# Edits to a minibinder against OsmC

The target was OsmC, an osmotically inducible bacterial protein, and the binder was an 84-residue minibinder.

Target sequence: MENQFKIELLDELRTEVTHLSTDTKLITDAPLDNQGLGRTFAPTDLLAVSVGSCMMTTLGIAANQFGLKLGKVTCSVKKEMNQSPRRVKKIEITITFHDNIPEKHRRNLELSALNCPAHQSLSDDVEKVEQFIYSSD

Starting binder sequence: GELDRALERVREKVEEVRENVNDDKEEHMEFSLELLLELHKIRRKFKGDKEAVEKVDKIMSVIQKYKPSDDPEEALDKYLEAFN

The predicted pose of the binder on its target:
């Protein structure tokens, strides 16, 4: 059951997603502008946050390879939809390093994040805008 | 063709860095990550061509294995071999 998932359609246009190997679950809800109740992540929100989460994981791996402690790092993700046709148009990702990061490591962390599999797997038709913010500024 | 010219431009960058190789681990990690970004762009451009994609994937798989603890000279030689 590795890399396998189950999705069940629930009432009110929700879904239950199960990660089969761990029995971990999450719920989606259709957004208010698409006949849902907007109570949690829409399916397309998962697309956007997967990029942010993948970038964060990948830069964390890069930091470990240099023995670098990152401290607190946060990521804001904003999704923009195209309406006609309805599709994800733009994903804006802002990664903020709240603790000091030595200058010599900053470019490697950024390049590592940009190389993450989720970021590199999206169609070029989805615009990705990335910003990296450091505390020493 | 067009793929071969694009890959040759990347190979030439590797050759130049190899000829001027130093022991700066951060510089070689940065270079390797930049190569991967460029190869991802090439791969997307040729995504309908199965042979082209396989050729690019072979090269990327070698470069993706680089770690800062690796010897830069040995790594760059492996990169060059992957273009063959």
């Amino acid at each position: 059951m590795e890399n396998q998932f189950k999705i069940e359609l629930l009432d009110e246009l929700r879904t239950e997603v199960t990660h089969l190997s761990t029995d971990t679950k999450l719920i989606t809800d259709a957004p208010l502008d698409n006949q849902g109740l907007g109570r949690t992540f829409a399916p397309t929100d998962l697309l956007a946050v997967s990029v942010g989460s993948c970038m964060m994981t990948t830069l964390g791996i890069a930091a470990n390879q240099f023995g670098l402690k990152l401290g607190k790092v946060t990521c804001s993700v904003k999704k923009e939809m195209n309406q006609s046709p309805r599709r994800v148009k733009k994903i804006e990702i802002t990664i903020t390093f709240h603790d000091n990061i030595p200058e010599k490591h900053r470019r490697n962390l950024e390049l590592s994040a940009l190389n993450c599999p989720a970021h590199q797997s999206l169609s070029d038709d989805v615009e990705k805008v990335e910003q990296f913010i450091y505390s020493s500024d | 063709g067009e793929l071969d010219r694009a890959l040759e431009r990347v190979r030439e960058k590797v050759e130049e860095v190899r000829e001027n190789v130093n022991d700066d681990k951060e510089e070689h990690m940065e270079f390797s990550l930049e190569l991967l970004l460029e190869l991802h762009k090439i791969r997307r451009k040729f995504k309908g061509d199965k042979e082209a994609v396989e050729k690019v994937d072979k090269i990327m798989s070698v470069i993706q294995k680089y770690k800062p603890s690796d010897d830069p000279e040995e790594a760059l030689d492996k990169y060059l071999e992957a273009f063959n």

The site was largely helical. It ran from target Q65 and F66, past the basic K104 and R107 and the nonpolar L111 and L114, to Q120 and the acidic D124. The binder met it mainly through helix 2. All structures and effects on binding described here were computed predictions, and none was measured.

Each mutant was compared with its parent, the best design up to that point, and its edits were carried forward only where stated. Edited residues always belong to the binder.

## H40F+R44K

Late in helix 2, H40 lay against target Q120, while R44 hydrogen-bonded to Q120 and formed a salt bridge with D124. Modelling H40F+R44K suggested poorer binding. F40 still touched Q120, and K44 kept the salt bridge but lost the hydrogen bond and sat near the positive target K128. Either edit could have been responsible.

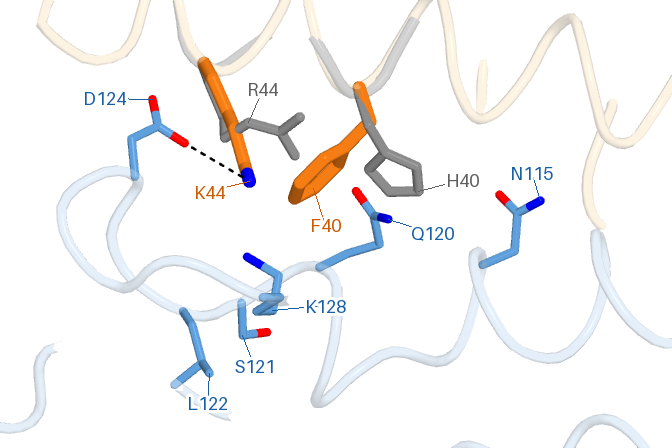
H40F+R44K near target Q120, D124 and K128, with old side chains gray, new ones orange and target residues blue. These views use one predicted model apiece and draw its polar contacts as dashes; some don't hold up in repeat predictions, and the text doesn't count them.

## E26K+E30Q+E34I+L37F

E26 formed a salt bridge with target K104, E30 and E34 paired with R107, and L37 rested on L114 and N115. Under these edits, predicted affinity fell sharply. The binder could not be placed reliably. Removing acids that faced basic residues was a plausible cause, as was the bulkier ring at 37.

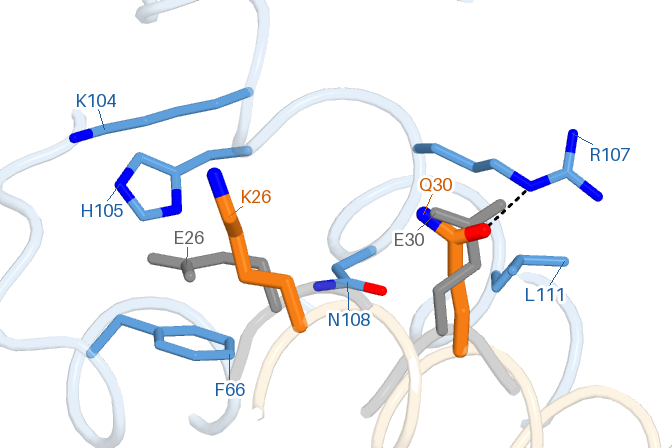
E26K+E30Q near target F66, K104 and R107.

## E26K+E30R+L33T+L36E

E26 and E30 faced the target's basic patch, L33 sat among N108, L111 and S112, and L36 grazed N115. If these edits were made, binding would probably be severely compromised. No dependable complex emerged, perhaps because the new positive charges repelled K104 and R107 while threonine covered less of L111.

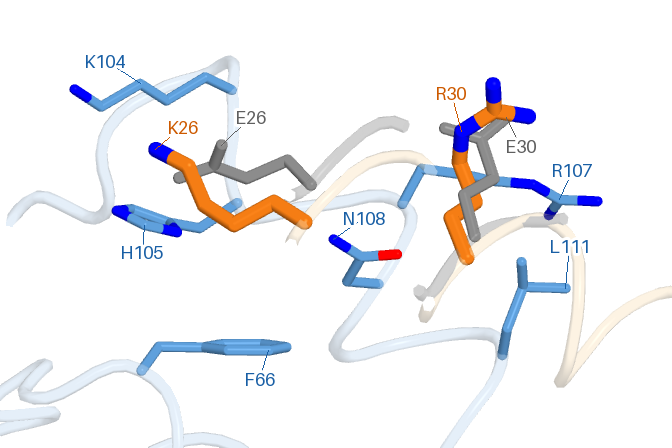
E26K+E30R beside target K104, R107 and N108.

## E26Q+M29Y+L36I+H40Y

E26 paired with target K104, M29 touched F66 and N108, L36 brushed N115, and H40 met Q120. The mutant was predicted to be a worse binder than the parent. Q26 exchanged the salt bridge for a hydrogen bond to the K104 backbone, Y29 bonded to target Q65, I36 settled against N115, and Y40 stayed on Q120. These contacts did not clearly explain the decline.

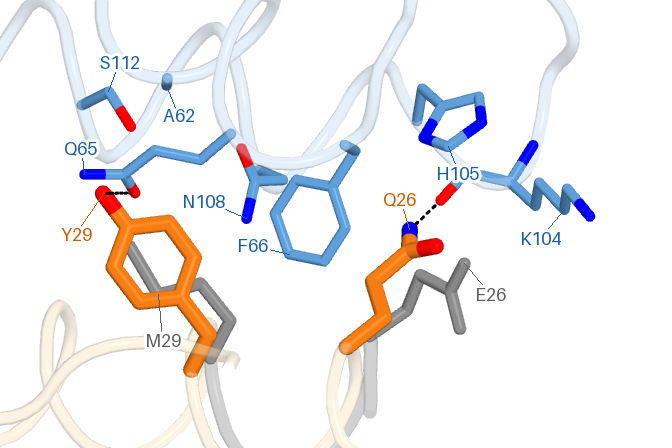
E26Q+M29Y near target Q65, F66 and K104.

## L33F

L33, central to the interface, contacted target N108, L111 and S112. Computed affinity for L33F was lower than the parent's. F33 kept L111 and S112 but lost N108, and binder E26 traded its K104 salt bridge for a hydrogen bond to H105. Both side chains are hydrophobic, so the rigid ring probably fitted less well.

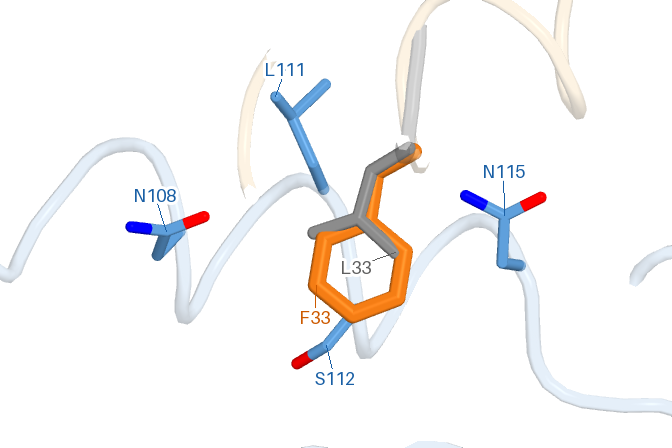
L33F among target N108, L111, S112 and N115.

## L36K+L37V

L36 only skimmed target N115, whereas L37 leaned on L114 and N115. Modelling L36K+L37V suggested much poorer binding, and the binder's position became uncertain. Valine is shorter than leucine and less suited to helices, which may have mattered, although the new lysine could also have contributed.

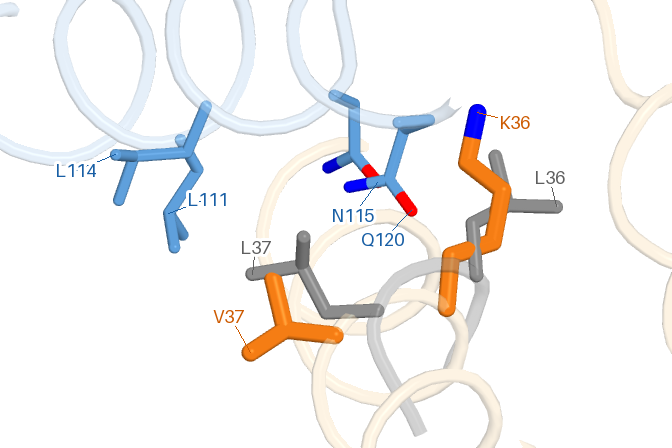
L36K+L37V near target L114 and N115.

## E30H+K67L

E30 touched target L111 and paired with R107, while K67, in helix 3, scarcely reached target Q65. Under E30H+K67L, predicted affinity moved downward. H30 kept its neighbours but not the salt bridge, and L67 made no lasting contact. Binder E26 also lost its bridge to K104, and binder P68 left F66. Weaker charge pairing was one possible cause.

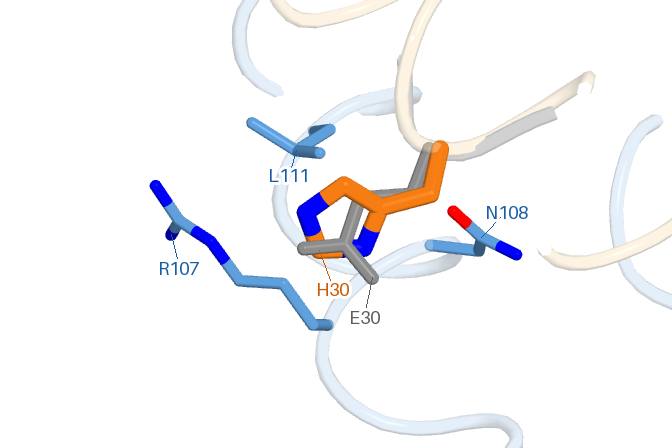
E30H beside target R107, N108 and L111.

## E26L

E26 lay against target F66 and H105 while pairing with K104. If E26L were made, binding would probably be improved. L26 nestled among F66, K104, H105 and N108, while binder E30 lost its salt bridge to R107. A gain despite lost charge pairs implied that this partly aromatic patch preferred a nonpolar side chain. The mutant became the parent.

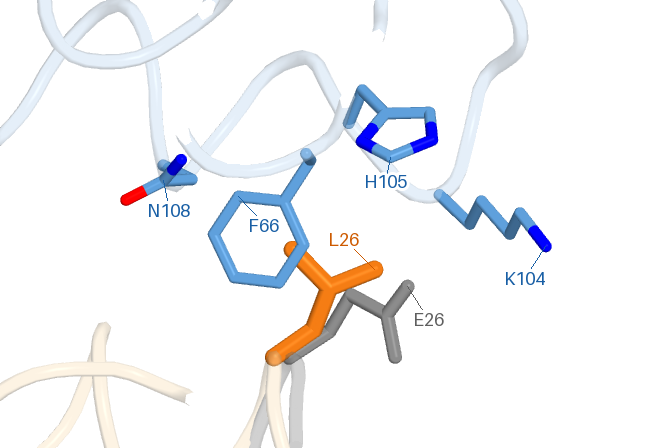
E26L among target F66, K104, H105 and N108.

## V17A+H40N

V17, in helix 1, had no persistent target contact, and H40 rested on target Q120. The mutant was predicted to bind about as well as the parent, which was retained. A17 stayed off the target, N40 still touched Q120, and binder R44 gained a hydrogen bond to the Q120 backbone, apparently to little net effect.

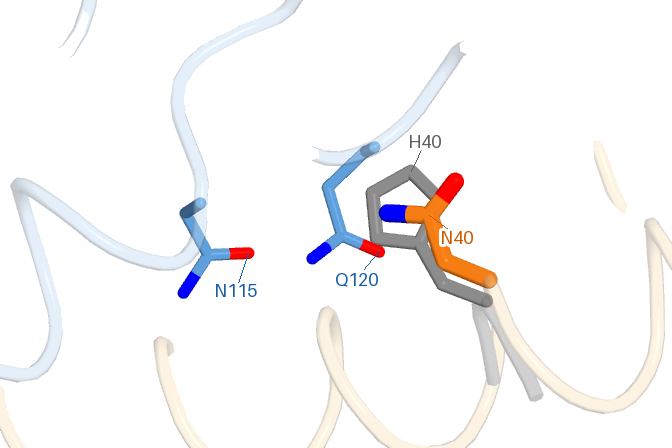
H40N near target N115 and Q120.

## H40N+P68T

H40 touched target Q120, and P68, in a binder loop, met target Q65 and F66. Computed affinity for H40N+P68T was higher, and both edits were carried forward. N40 now hydrogen-bonded to the side chain and backbone of Q120, T68 kept only Q65, and binder M29 gained target A62 and N108. Replacing the proline may have let the interface settle, but neither edit was tested alone.

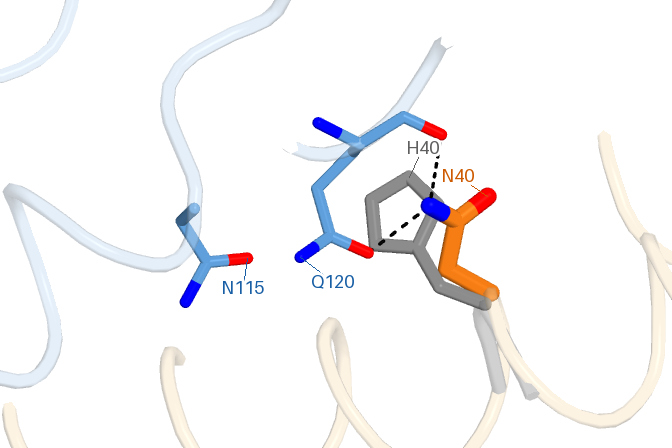
H40N beside target Q120 and N115.

## L26E+L36G+L37D+K58E

L26 contacted target F66, K104 and N108, L36 grazed N115, and L37 covered L114 and N115. K58, in helix 3, had no regular target partner. Modelling suggested far poorer binding, with no trustworthy placement. Acids probably suited the surfaces of F66 and L114 badly, and glycine may have loosened helix 2.

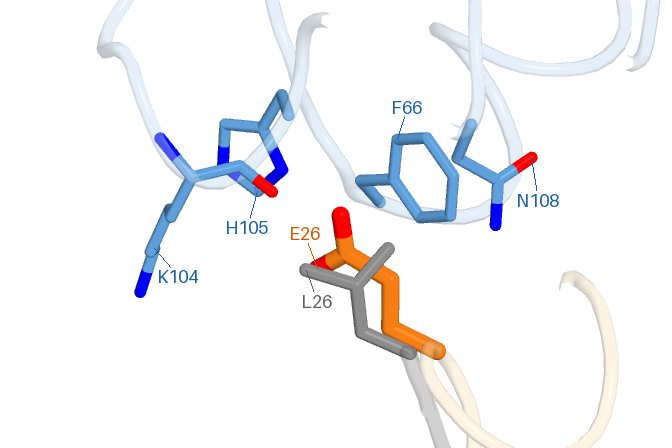
L26E near target F66, K104 and N108.

## L26V+E30H+L33N+N40Y

L26 lay on target F66, E30 and L33 flanked L111, and N40 bonded to Q120. Under these edits, predicted affinity dropped steeply. V26 lost K104 and N108, H30 stayed beside R107, Y40 lost the Q120 hydrogen bonds, and binder E34 lost its salt bridge. N33 bonded to N108, S112 and N115, but such bonds replace ones to water and may not have repaid the loss of leucine.

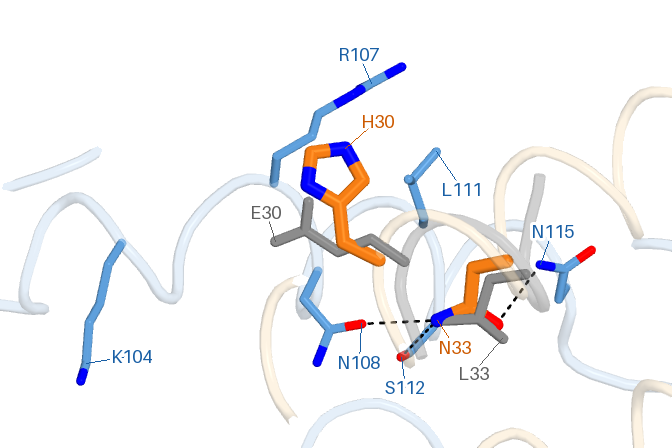
E30H+L33N among target R107, N108, S112 and N115.

## K25H+L26A+L33G+R44H

K25, in helix 2, brushed target F66, L26 and L33 covered F66 and L111 respectively, and R44 paired with D124. With these edits, binding would probably be greatly weakened. H25 made no stable contact, A26 and G33 kept only backbone hydrogen bonds, and H44 reached Q120 and D124 without a salt bridge. Lost nonpolar surface and charge pairing were both plausible causes.

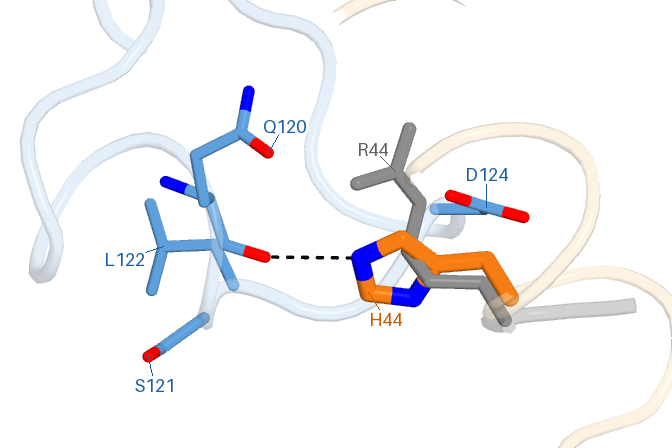
R44H near target Q120, L122 and D124.

## E30S+R44K+M60I+Q64E

E30 touched target R107, N108 and L111, and R44 engaged Q120 and D124. M60 and Q64, in binder helix 3, made no sustained target contact. The mutant was predicted to be a better binder and became the parent. S30 hydrogen-bonded to N108, while K44 kept the D124 bridge and bonded to the backbones of Q120 and L122, despite nearby K128. Binder N40 lost its bond to the Q120 backbone, and I60 and E64 stayed off the target. The new hydrogen bonds may have helped, but no edit was isolated, and R44K had earlier accompanied a decline.

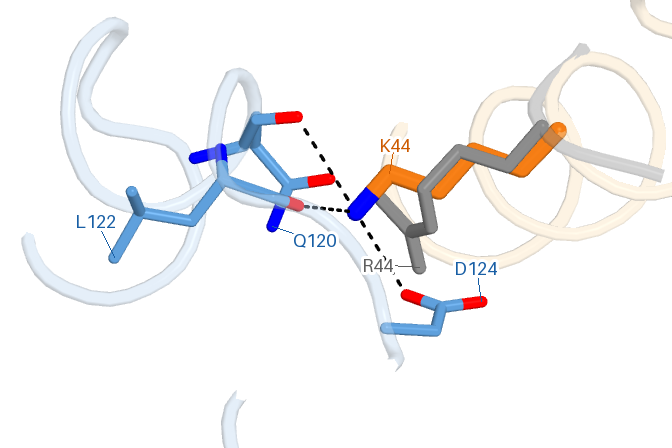
R44K beside target Q120, L122 and D124.

## L26R

L26 sat among target F66, K104, H105 and N108. Computed affinity for L26R was lower than the parent's. R26 lost N108 and brought its positive charge close to K104. Repulsion probably contributed, and leucine had now outperformed both an acid and a base here.

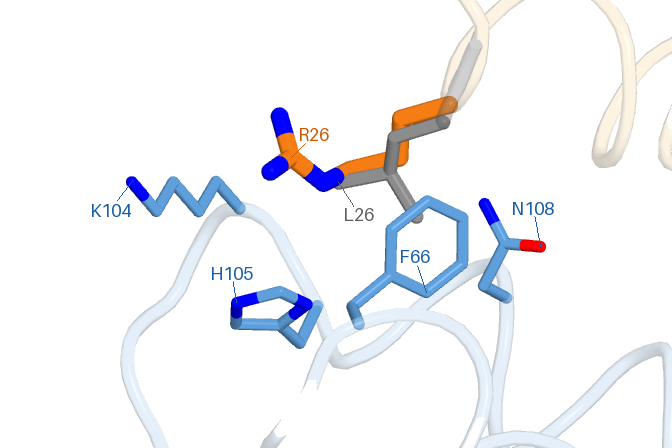
L26R among target F66, K104, H105 and N108.

## K25M+E34Q+L37A+K44L

K25 skimmed target F66, L37 lay on L114 and N115, and E34 and K44 paired with R107 and D124 respectively. Modelling suggested much poorer binding and gave no reliable bound arrangement. Neutralizing both charge partners while shortening L37 probably weakened the interface along much of its length.

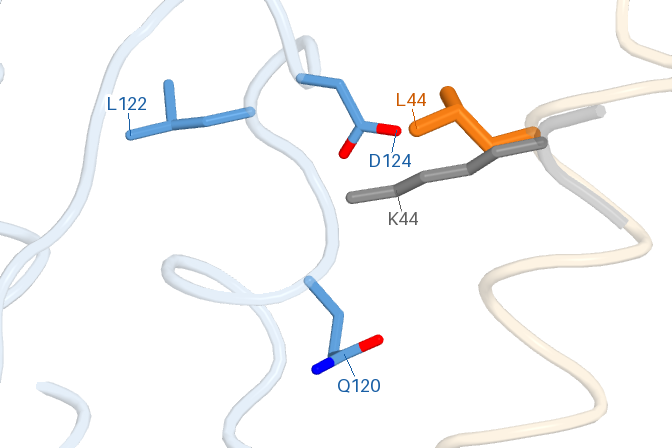
K44L near target Q120, L122 and D124.

## K25R+E34Q+L37V+K44D

The same parent residues faced target F66, R107, L114 and D124. Under these edits, predicted affinity moved far downward. R25 hydrogen-bonded to the target Q65 backbone and Q34 to R107, but V37 lost L114, and D44 faced the like-charged D124. Repulsion, lost salt bridges and poorer packing apparently outweighed the new bonds.

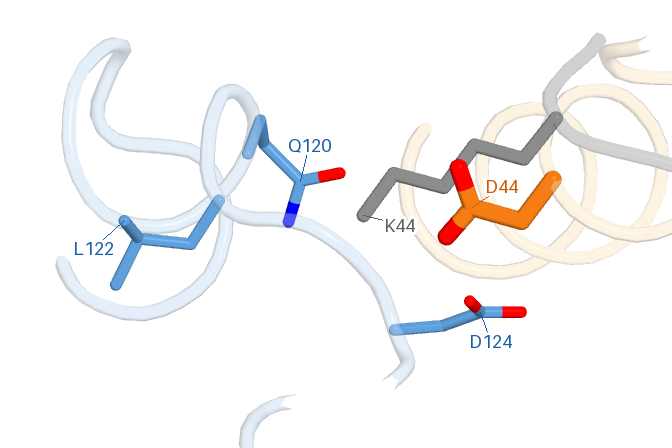
K44D beside target Q120, L122 and D124.

## S30F+L37N

S30 hydrogen-bonded to target N108, and L37 rested against L114 and N115. If S30F+L37N were made, binding would probably be badly compromised. The complex could not be modelled with confidence. Phenylalanine cannot make serine's side-chain hydrogen bond, and asparagine was probably a poor partner for L114.

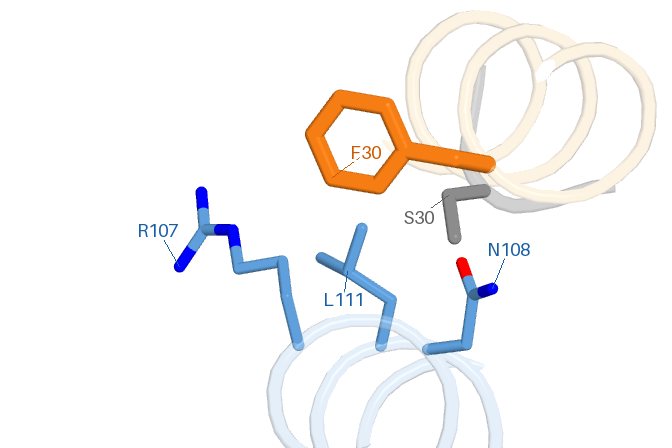
S30F near target R107, N108 and L111.

## The final design and the preferences of OsmC

The best design carried E26L+E30S+H40N+R44K+M60I+Q64E+P68T. It was predicted to bind far better than the starting design, through a confidently modelled interface.

Final binder sequence: GELDRALERVREKVEEVRENVNDDKLEHMSFSLELLLELNKIRKKFKGDKEAVEKVDKIISVIEKYKTSDDPEEALDKYLEAFN

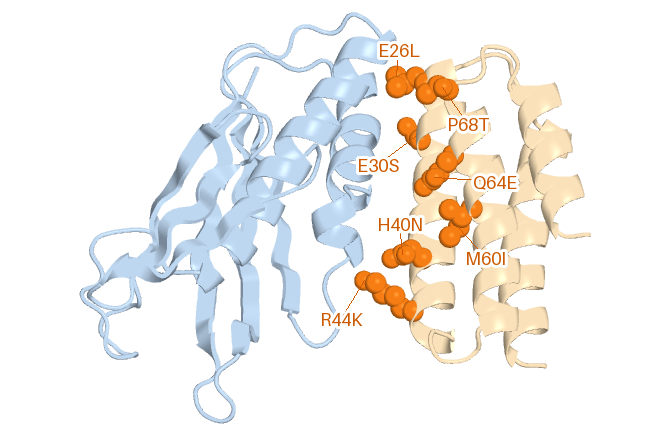
The final complex, with the target pale blue, the binder pale orange and side chains that differ from the start as orange spheres.

The predictions favored a helix with a stripe of leucines at binder positions 26, 33 and 37, facing target F66, L111 and L114, with M29 also covering F66. Single edits supported leucine over glutamate or arginine at 26, and over phenylalanine at 33. Every mutant that replaced L37 fared far worse, although each carried other edits.

Around this stripe, the predictions favored small polar residues at 30 and 40 to hydrogen-bond with target N108 and Q120, an acid at 34 for R107, and a base at 44 for D124. These preferences, like threonine at 68, rested on combined edits and were less certain. The predictions argued against shortening the leucines or making them polar, placing positive charge beside target K104, and setting an acid opposite D124.